# Mutations at the interface of a nanobody with ribosomal protein eL31

The target was large ribosomal subunit protein eL31 from Picrophilus torridus.

Target sequence: MADEENTTEILLSVSLRKARFSSKSRRADTSIKMLKDAVARYTKSDRDRIWVDNKVNELIWSRGRRKVPTRVNIKVIKLEDGTSEIILP

Starting nanobody, numbered sequentially rather than by an antibody scheme: QVQLQESGGGLVQPGGSLRLSCAASGFTSRHYYMSWVRQAPGEGREWVSSIRSYDGSLYYADSVKGRFTIARDNVKNTLYLLMDSLKSDDTAVYYCARTKFHHGEPKSWGQGTQVTVSS

All structures and effects on binding described here were computed rather than measured, and are best read as plausible estimates.

## Positions across the three CDRs

The first mutant, H31L, was a predicted setback relative to the starting design, which served as the initial template. It replaced a polar ring in the binder's CDR1 with an aliphatic side chain unable to form hydrogen bonds. Neither sequence could be placed reliably on the target, so no particular contact could account for the decline.

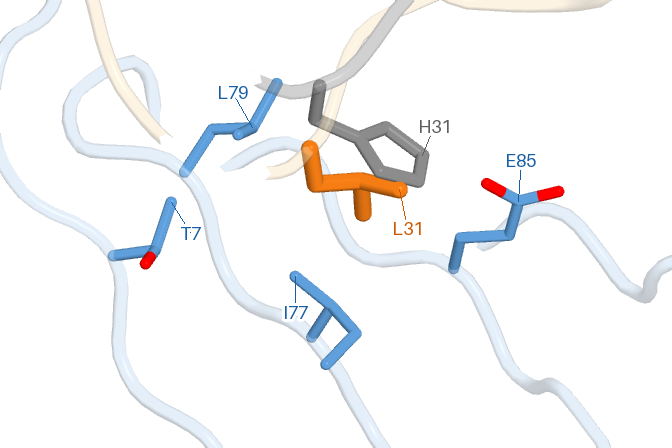
H31L near target Thr7, Ile77, Leu79 and Glu85, with the old side chain in gray, the new one in orange and target residues in blue. In every panel, a dashed line is a polar contact in that particular model; the text counts only contacts that most of the models share.

According to the prediction, Y33A would make binding weaker. Alanine removed both the aromatic ring and the hydroxyl from this CDR1 position. The binding mode was uncertain with either residue, leaving the result without a structural explanation, and Tyr33 was retained.

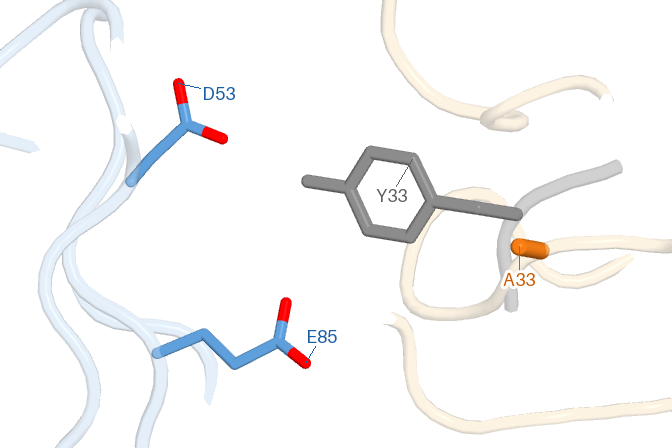
Y33A, shown with target Asp53 and Glu85.

The Y59D mutant was classified as likely to reduce affinity. It exchanged a large aromatic residue in CDR2 for a short acidic one. With no dependable pose for either version, the loss of the ring could not be separated from the gain of charge, and the template stayed as it was.

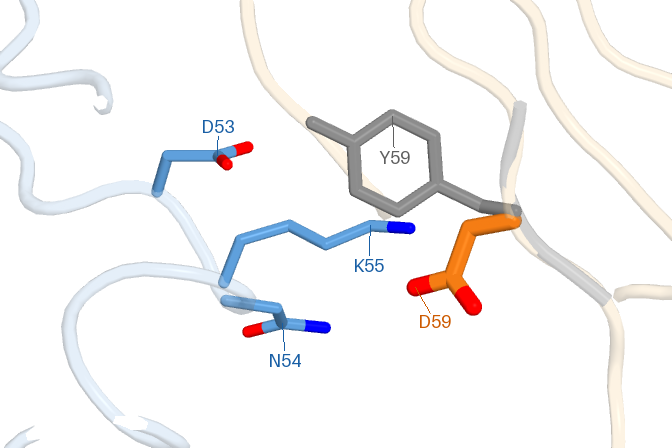
Y59D, shown with target Asp53, Asn54 and Lys55.

G104M, in CDR3, amounted to a predicted improvement and was carried forward. Whereas the glycine version had no well-defined placement, the mutant adopted a pose in which Met104 grazed target Trp51. So light a contact hardly explained the gain alone. Replacing glycine may also have narrowed the conformations open to the loop, while supplying a hydrophobic side chain beside the indole ring.

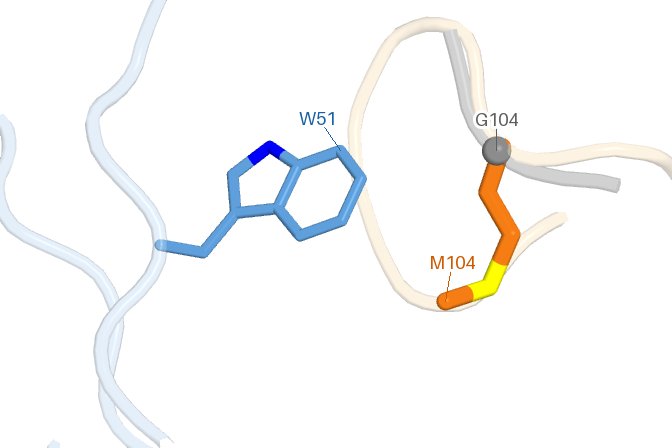
G104M beside target Trp51.

Against this new template, L58P was expected to weaken binding, and it was not kept. The backbone of Leu58, in the binder's CDR2, had formed a hydrogen bond with target Lys55, but with proline the complex was no longer modelled with confidence. Proline lacks an amide hydrogen and restricts main-chain geometry, either of which could have disturbed a contact made through the backbone.

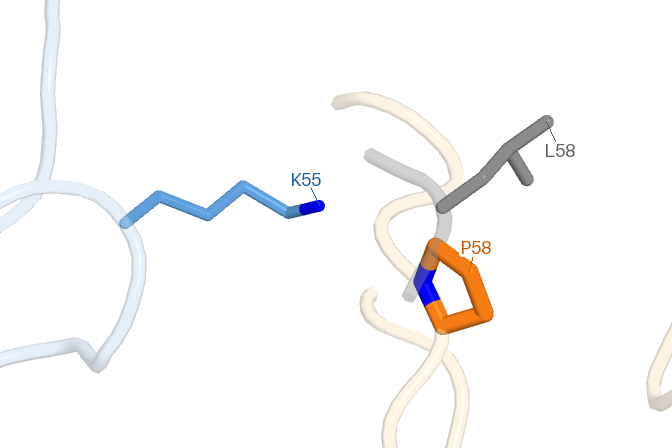
L58P beside target Lys55.

## Binder position 33 and the CDR3 loop

The prediction classed Y33H as strongly affinity-reducing. In the template, binder Tyr33 lay against target Glu85, a strand residue, and formed a hydrogen bond with it; the mutant had no reliable pose. Histidine can also donate a hydrogen bond, but its shorter reach probably kept it from standing in for the tyrosine hydroxyl.

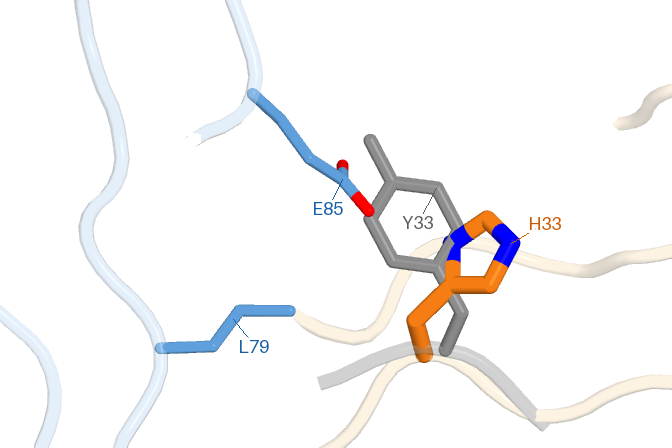
Y33H with target Leu79 and Glu85, the old binder superimposed on the new pose.

The computed result for H103N was a slight improvement. Binder His103 had made no consistent contact with the target, whereas the smaller Asn103 rested against target Trp51. Elsewhere, binder Tyr54 lost its packing against target Glu9, which may have offset part of the benefit. The mutation was kept, making the template H103N+G104M.

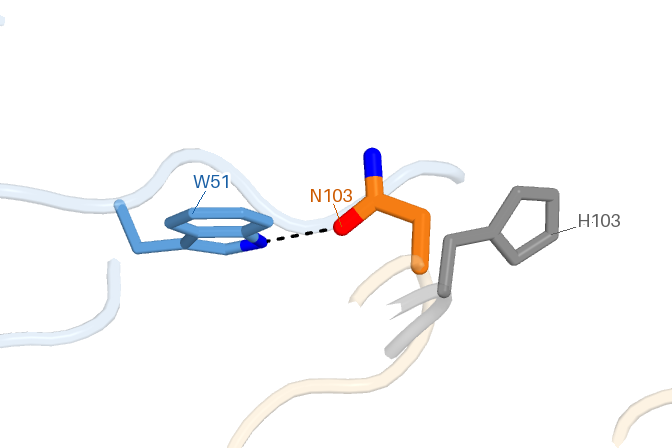
H103N beside target Trp51.

As modelled, Y33N would make binding much weaker. The hydrogen bond and packing between binder Tyr33 and target Glu85 again gave way to an uncertain placement of the whole nanobody. Asparagine offered a polar group on a short side chain without a ring, suggesting that hydrogen-bonding capacity alone was insufficient here.

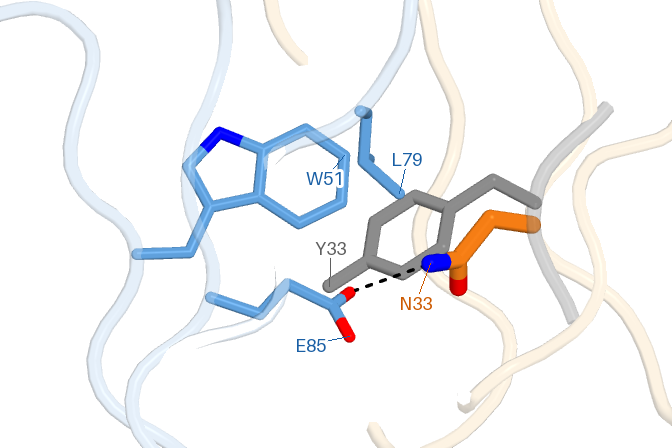
Y33N with target Trp51, Leu79 and Glu85, the old binder superimposed on the new pose.

K100Q fell among the mutations predicted to reduce affinity. Binder Lys100 had packed against target Leu79 and formed a salt bridge with Asp81 in the adjoining loop. Glutamine preserved the packing but, being neutral, could not preserve the ion pair. Binder Tyr54 gained contact with target Ile87, and the backbone of binder His102 gained a hydrogen bond to target Trp51, but these apparently did not compensate. Lys100 remained in the template.

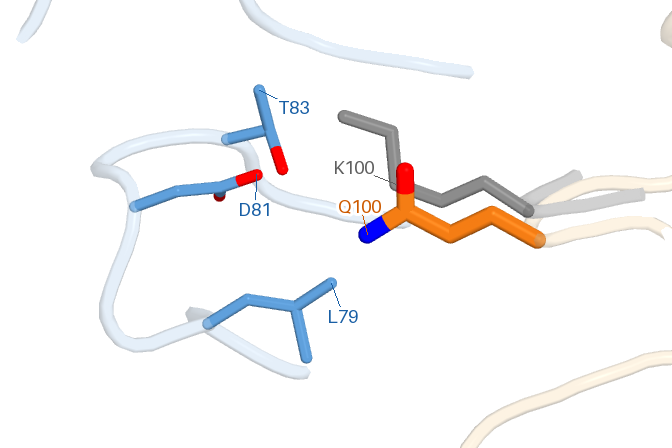
K100Q, shown with target Leu79, Asp81 and Thr83.

H102K was a neutral change in the prediction and was not adopted. Binder His102 had only brushed target Asp53, Asn54 and Glu85, and lysine kept just a marginal contact with Asn54, while binder Ser29 came to lie against target Glu5. The added positive charge found no salt bridge despite the acidic residues nearby.

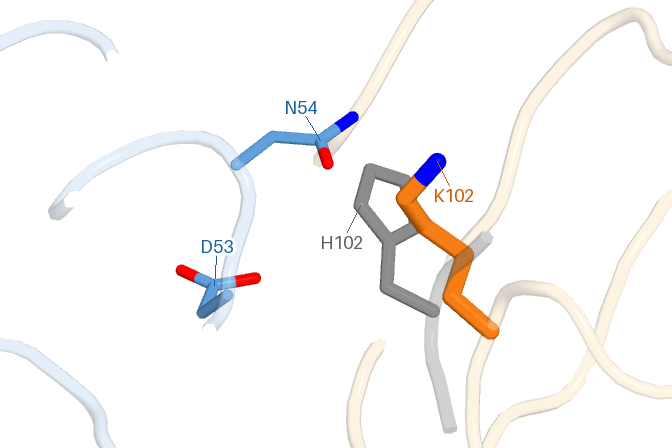
H102K, shown with target Asp53 and Asn54.

## The CDR1 loop

R30Y was predicted to make binding weaker. Binder Arg30 had rested against Glu5 in the target's acidic N-terminal segment, whereas tyrosine packed against and hydrogen-bonded to target Glu80. Further contacts appeared between binder Ser29 and target Glu4, and between binder Tyr54 and target Ile87. The decline despite these additions suggested that a positive charge near the acidic segment was worth more, and Arg30 was retained.

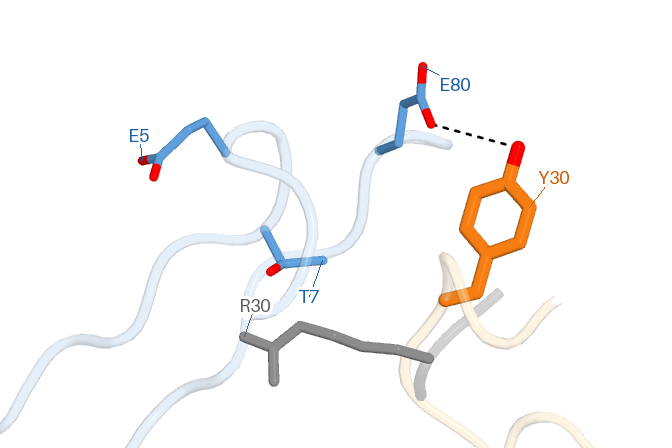
R30Y, shown with target Glu5, Thr7 and Glu80.

The Y33W mutant was classified as a large loss of predicted affinity. With tryptophan replacing the tyrosine that had engaged target Glu85, no convincing pose was obtained. The indole is bulkier than a phenol and presents its hydrogen-bond donor at a different angle. Together with the alanine, histidine and asparagine results, this pointed to a need for the particular shape and hydroxyl position of tyrosine.

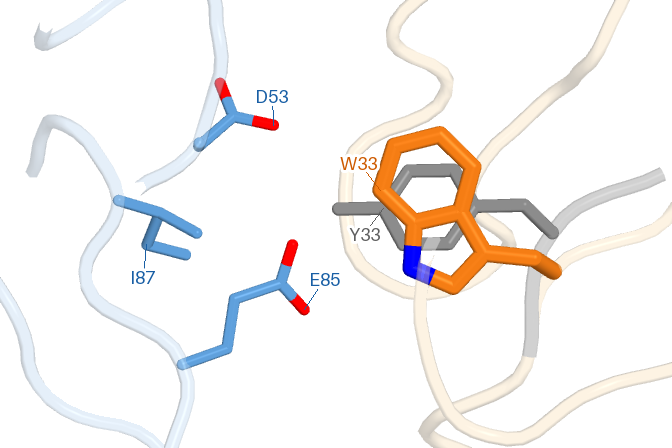
Y33W, shown with target Asp53, Glu85 and Ile87.

For H31Y, the computed outcome was a large improvement, and the template became H31Y+H103N+G104M. Like the histidine before it, binder Tyr31 lay against target Ile77 and Leu79 and formed a hydrogen bond with Glu85. The new hydrogen bonds arose in CDR3: from Lys100 to target Thr83, from the His102 backbone to target Glu85, and from Asn103 to the backbone of target Val52.

The larger ring may have covered the hydrophobic patch more fully while still reaching the carboxylate, seating the nanobody so that CDR3 could engage. This reading was compatible with the earlier setback for leucine, which offered hydrophobic surface but no polar group, although that mutant was made on a different template.

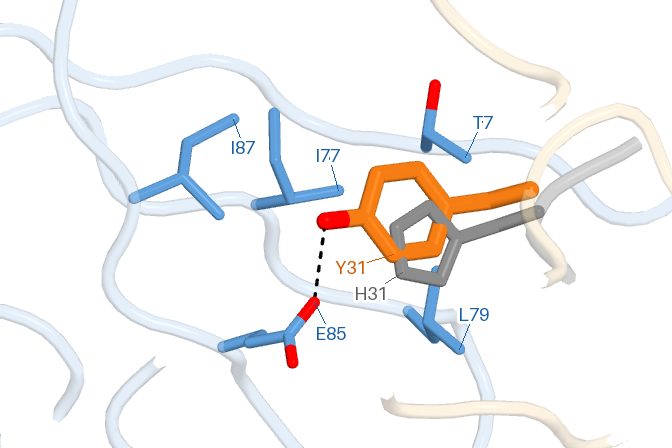
H31Y, shown with target Thr7, Ile77, Leu79, Glu85 and Ile87.

On the prediction for F27H, binding would be essentially no different. Binder Phe27 had no persistent partner on the target, whereas histidine formed a hydrogen bond with target Glu5. The backbone of binder Arg30 also bonded to Glu5, and binder Lys100 packed against target Thr83. Polar contacts with a probably mobile, solvent-exposed terminus may have yielded little net benefit, and the template kept Phe27.

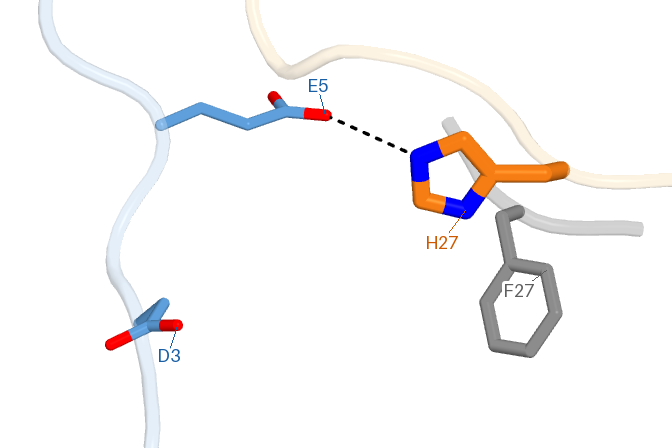
F27H, shown with target Asp3 and Glu5.

## Contacts around target Trp51 and the target's N-terminal region

N103Y was classed as affinity-reducing in the model and was discarded. Binder Asn103 had packed against target Trp51 while hydrogen-bonding to the Val52 backbone and to Asn54; tyrosine merely skimmed Asn54. Its neighbours also disengaged: His102 lost its packing with target Asn54 and its backbone bond to Glu85, and Met104 lost its packing with target Trp51.

New contacts from binder Thr28 to target Asp3 and Glu5, and from binder Tyr54 to target Lys75, did not make up the difference. The bulky ring probably could not fit where the compact amide had sat, and so shifted this stretch of CDR3.

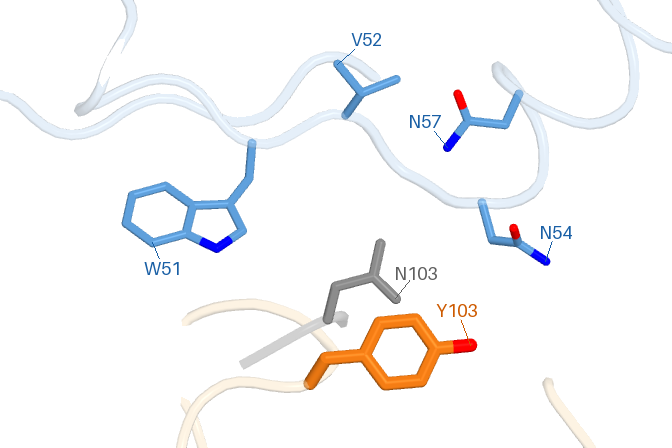
N103Y, shown with target Trp51, Val52, Asn54 and Asn57.

Y54K, in CDR2, came out as a neutral change in predicted binding. Binder Tyr54 had hydrogen-bonded to target Glu9 and lain against Ile77. Lysine instead formed a salt bridge with Glu9 and a hydrogen bond with target Thr7, accompanied by a main-chain hydrogen bond between binder Ser29 and target Asp3 and by packing of binder Lys100 against target Thr83. Hydrophobic contact seemed to have been traded for polar contact of similar value, and Tyr54 stayed.

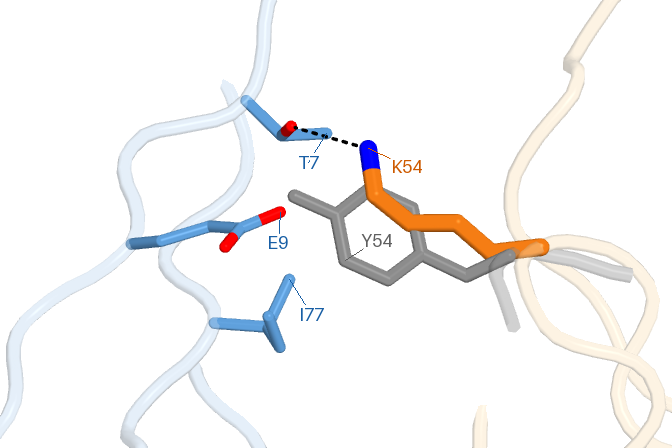
Y54K, shown with target Thr7, Glu9 and Ile77.

N103H, which restored the starting residue, was expected to leave binding about the same. Histidine gave up the asparagine's contacts with target Trp51 and Val52 and only grazed Asn54. Binder Tyr31 lost its packing with target Leu79, and binder His102 lost its packing with target Asn54 and its backbone bond to Glu85. In exchange, binder Thr28 and Ser29 met target Glu4, and binder Tyr54 hydrogen-bonded to target Lys75.

These contacts did not readily explain the even outcome. Asn103 was retained, but its slight earlier advantage over histidine was not evident in the template containing Tyr31.

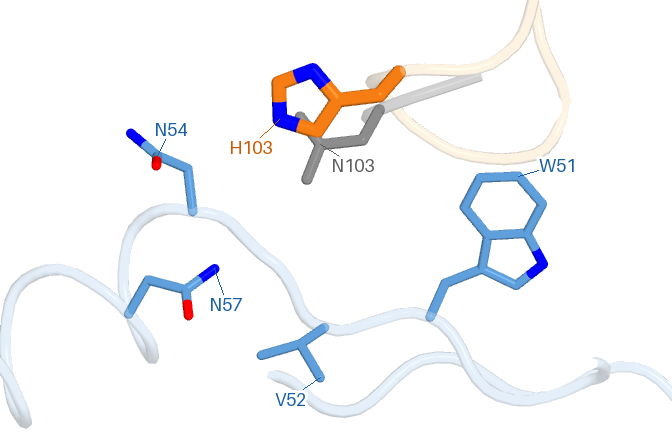
N103H, shown with target Trp51, Val52, Asn54 and Asn57.

The T28K mutant was classified as affinity-neutral by the prediction and was not carried forward. Binder Thr28, in CDR1, had made only glancing contact with target Asp3 and Glu4. Lysine packed against Asp3 and formed a main-chain hydrogen bond with Glu4, while binder His102 lost its packing with target Asn54. No salt bridge appeared, and closer contact with the target's N-terminus again brought no discernible gain.

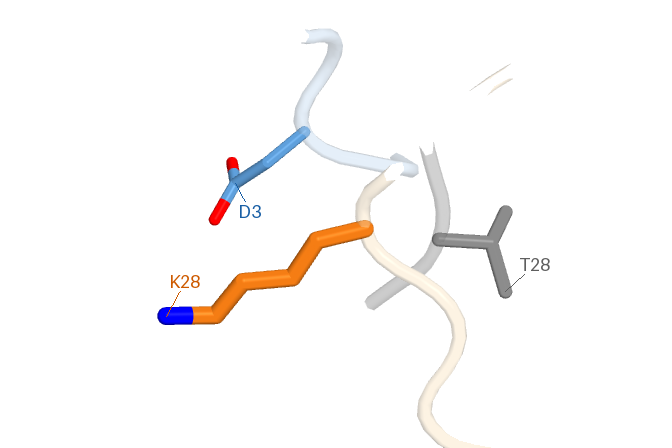
T28K beside target Asp3.

## The assembled interface

The best design was H31Y+H103N+G104M. It was predicted to bind far better than the starting nanobody, although its interface was modelled with only moderate confidence.

Final sequence: QVQLQESGGGLVQPGGSLRLSCAASGFTSRYYYMSWVRQAPGEGREWVSSIRSYDGSLYYADSVKGRFTIARDNVKNTLYLLMDSLKSDDTAVYYCARTKFHNMEPKSWGQGTQVTVSS

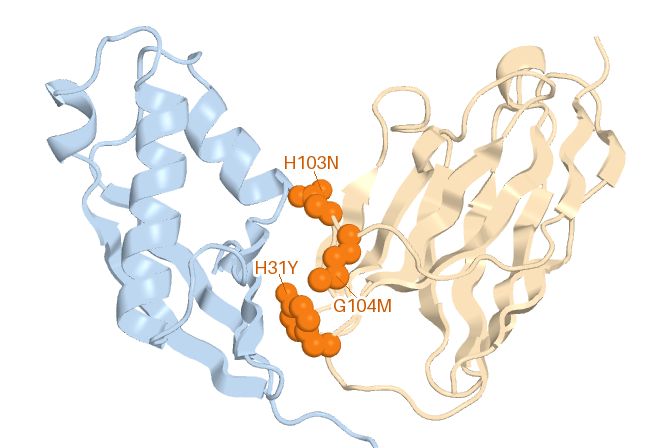
The whole final complex, with the target in pale blue, the binder in pale orange and the side chains that differ from the start as orange spheres.

The predictions favored a binder organised around target Glu85 and the hydrophobic strand residues near it. Tyrosine was preferred at binder positions 31 and 33, both of which hydrogen-bonded to Glu85, with Tyr31 also covering target Ile77 and Leu79. Binder Phe101 lay across target Trp51, Leu79 and Thr83 to Glu85, and binder Arg52 paired with target Asp53 while touching Ile87, but neither was mutated, so their importance was inferred from the structure alone.

Around this centre, the predictions favored positive side chains at binder positions 100 and 30, which formed salt bridges with target Asp81 and Glu4, respectively. Beside target Trp51, they preferred methionine to glycine at binder position 104 and accepted asparagine or histidine at 103. In CDR2, they favored keeping Leu58, whose backbone bonded to target Lys55, and Tyr59, which engaged target Asp53 and Lys55. Binder positions 27, 28, 54 and 102 each tolerated the one alternative tried, without benefit.

The changes to avoid in the binder, on these predictions, were replacement of Tyr33, leucine at 31, loss of the charge at 30 or 100, proline at 58, an acidic residue at 59 facing target Asp53, and a ring as large as tyrosine at 103. Extra contacts with the target's N-terminal segment offered little, whereas the largest predicted gain came from a side chain that combined aromatic packing on the target's strands with a hydrogen bond to Glu85.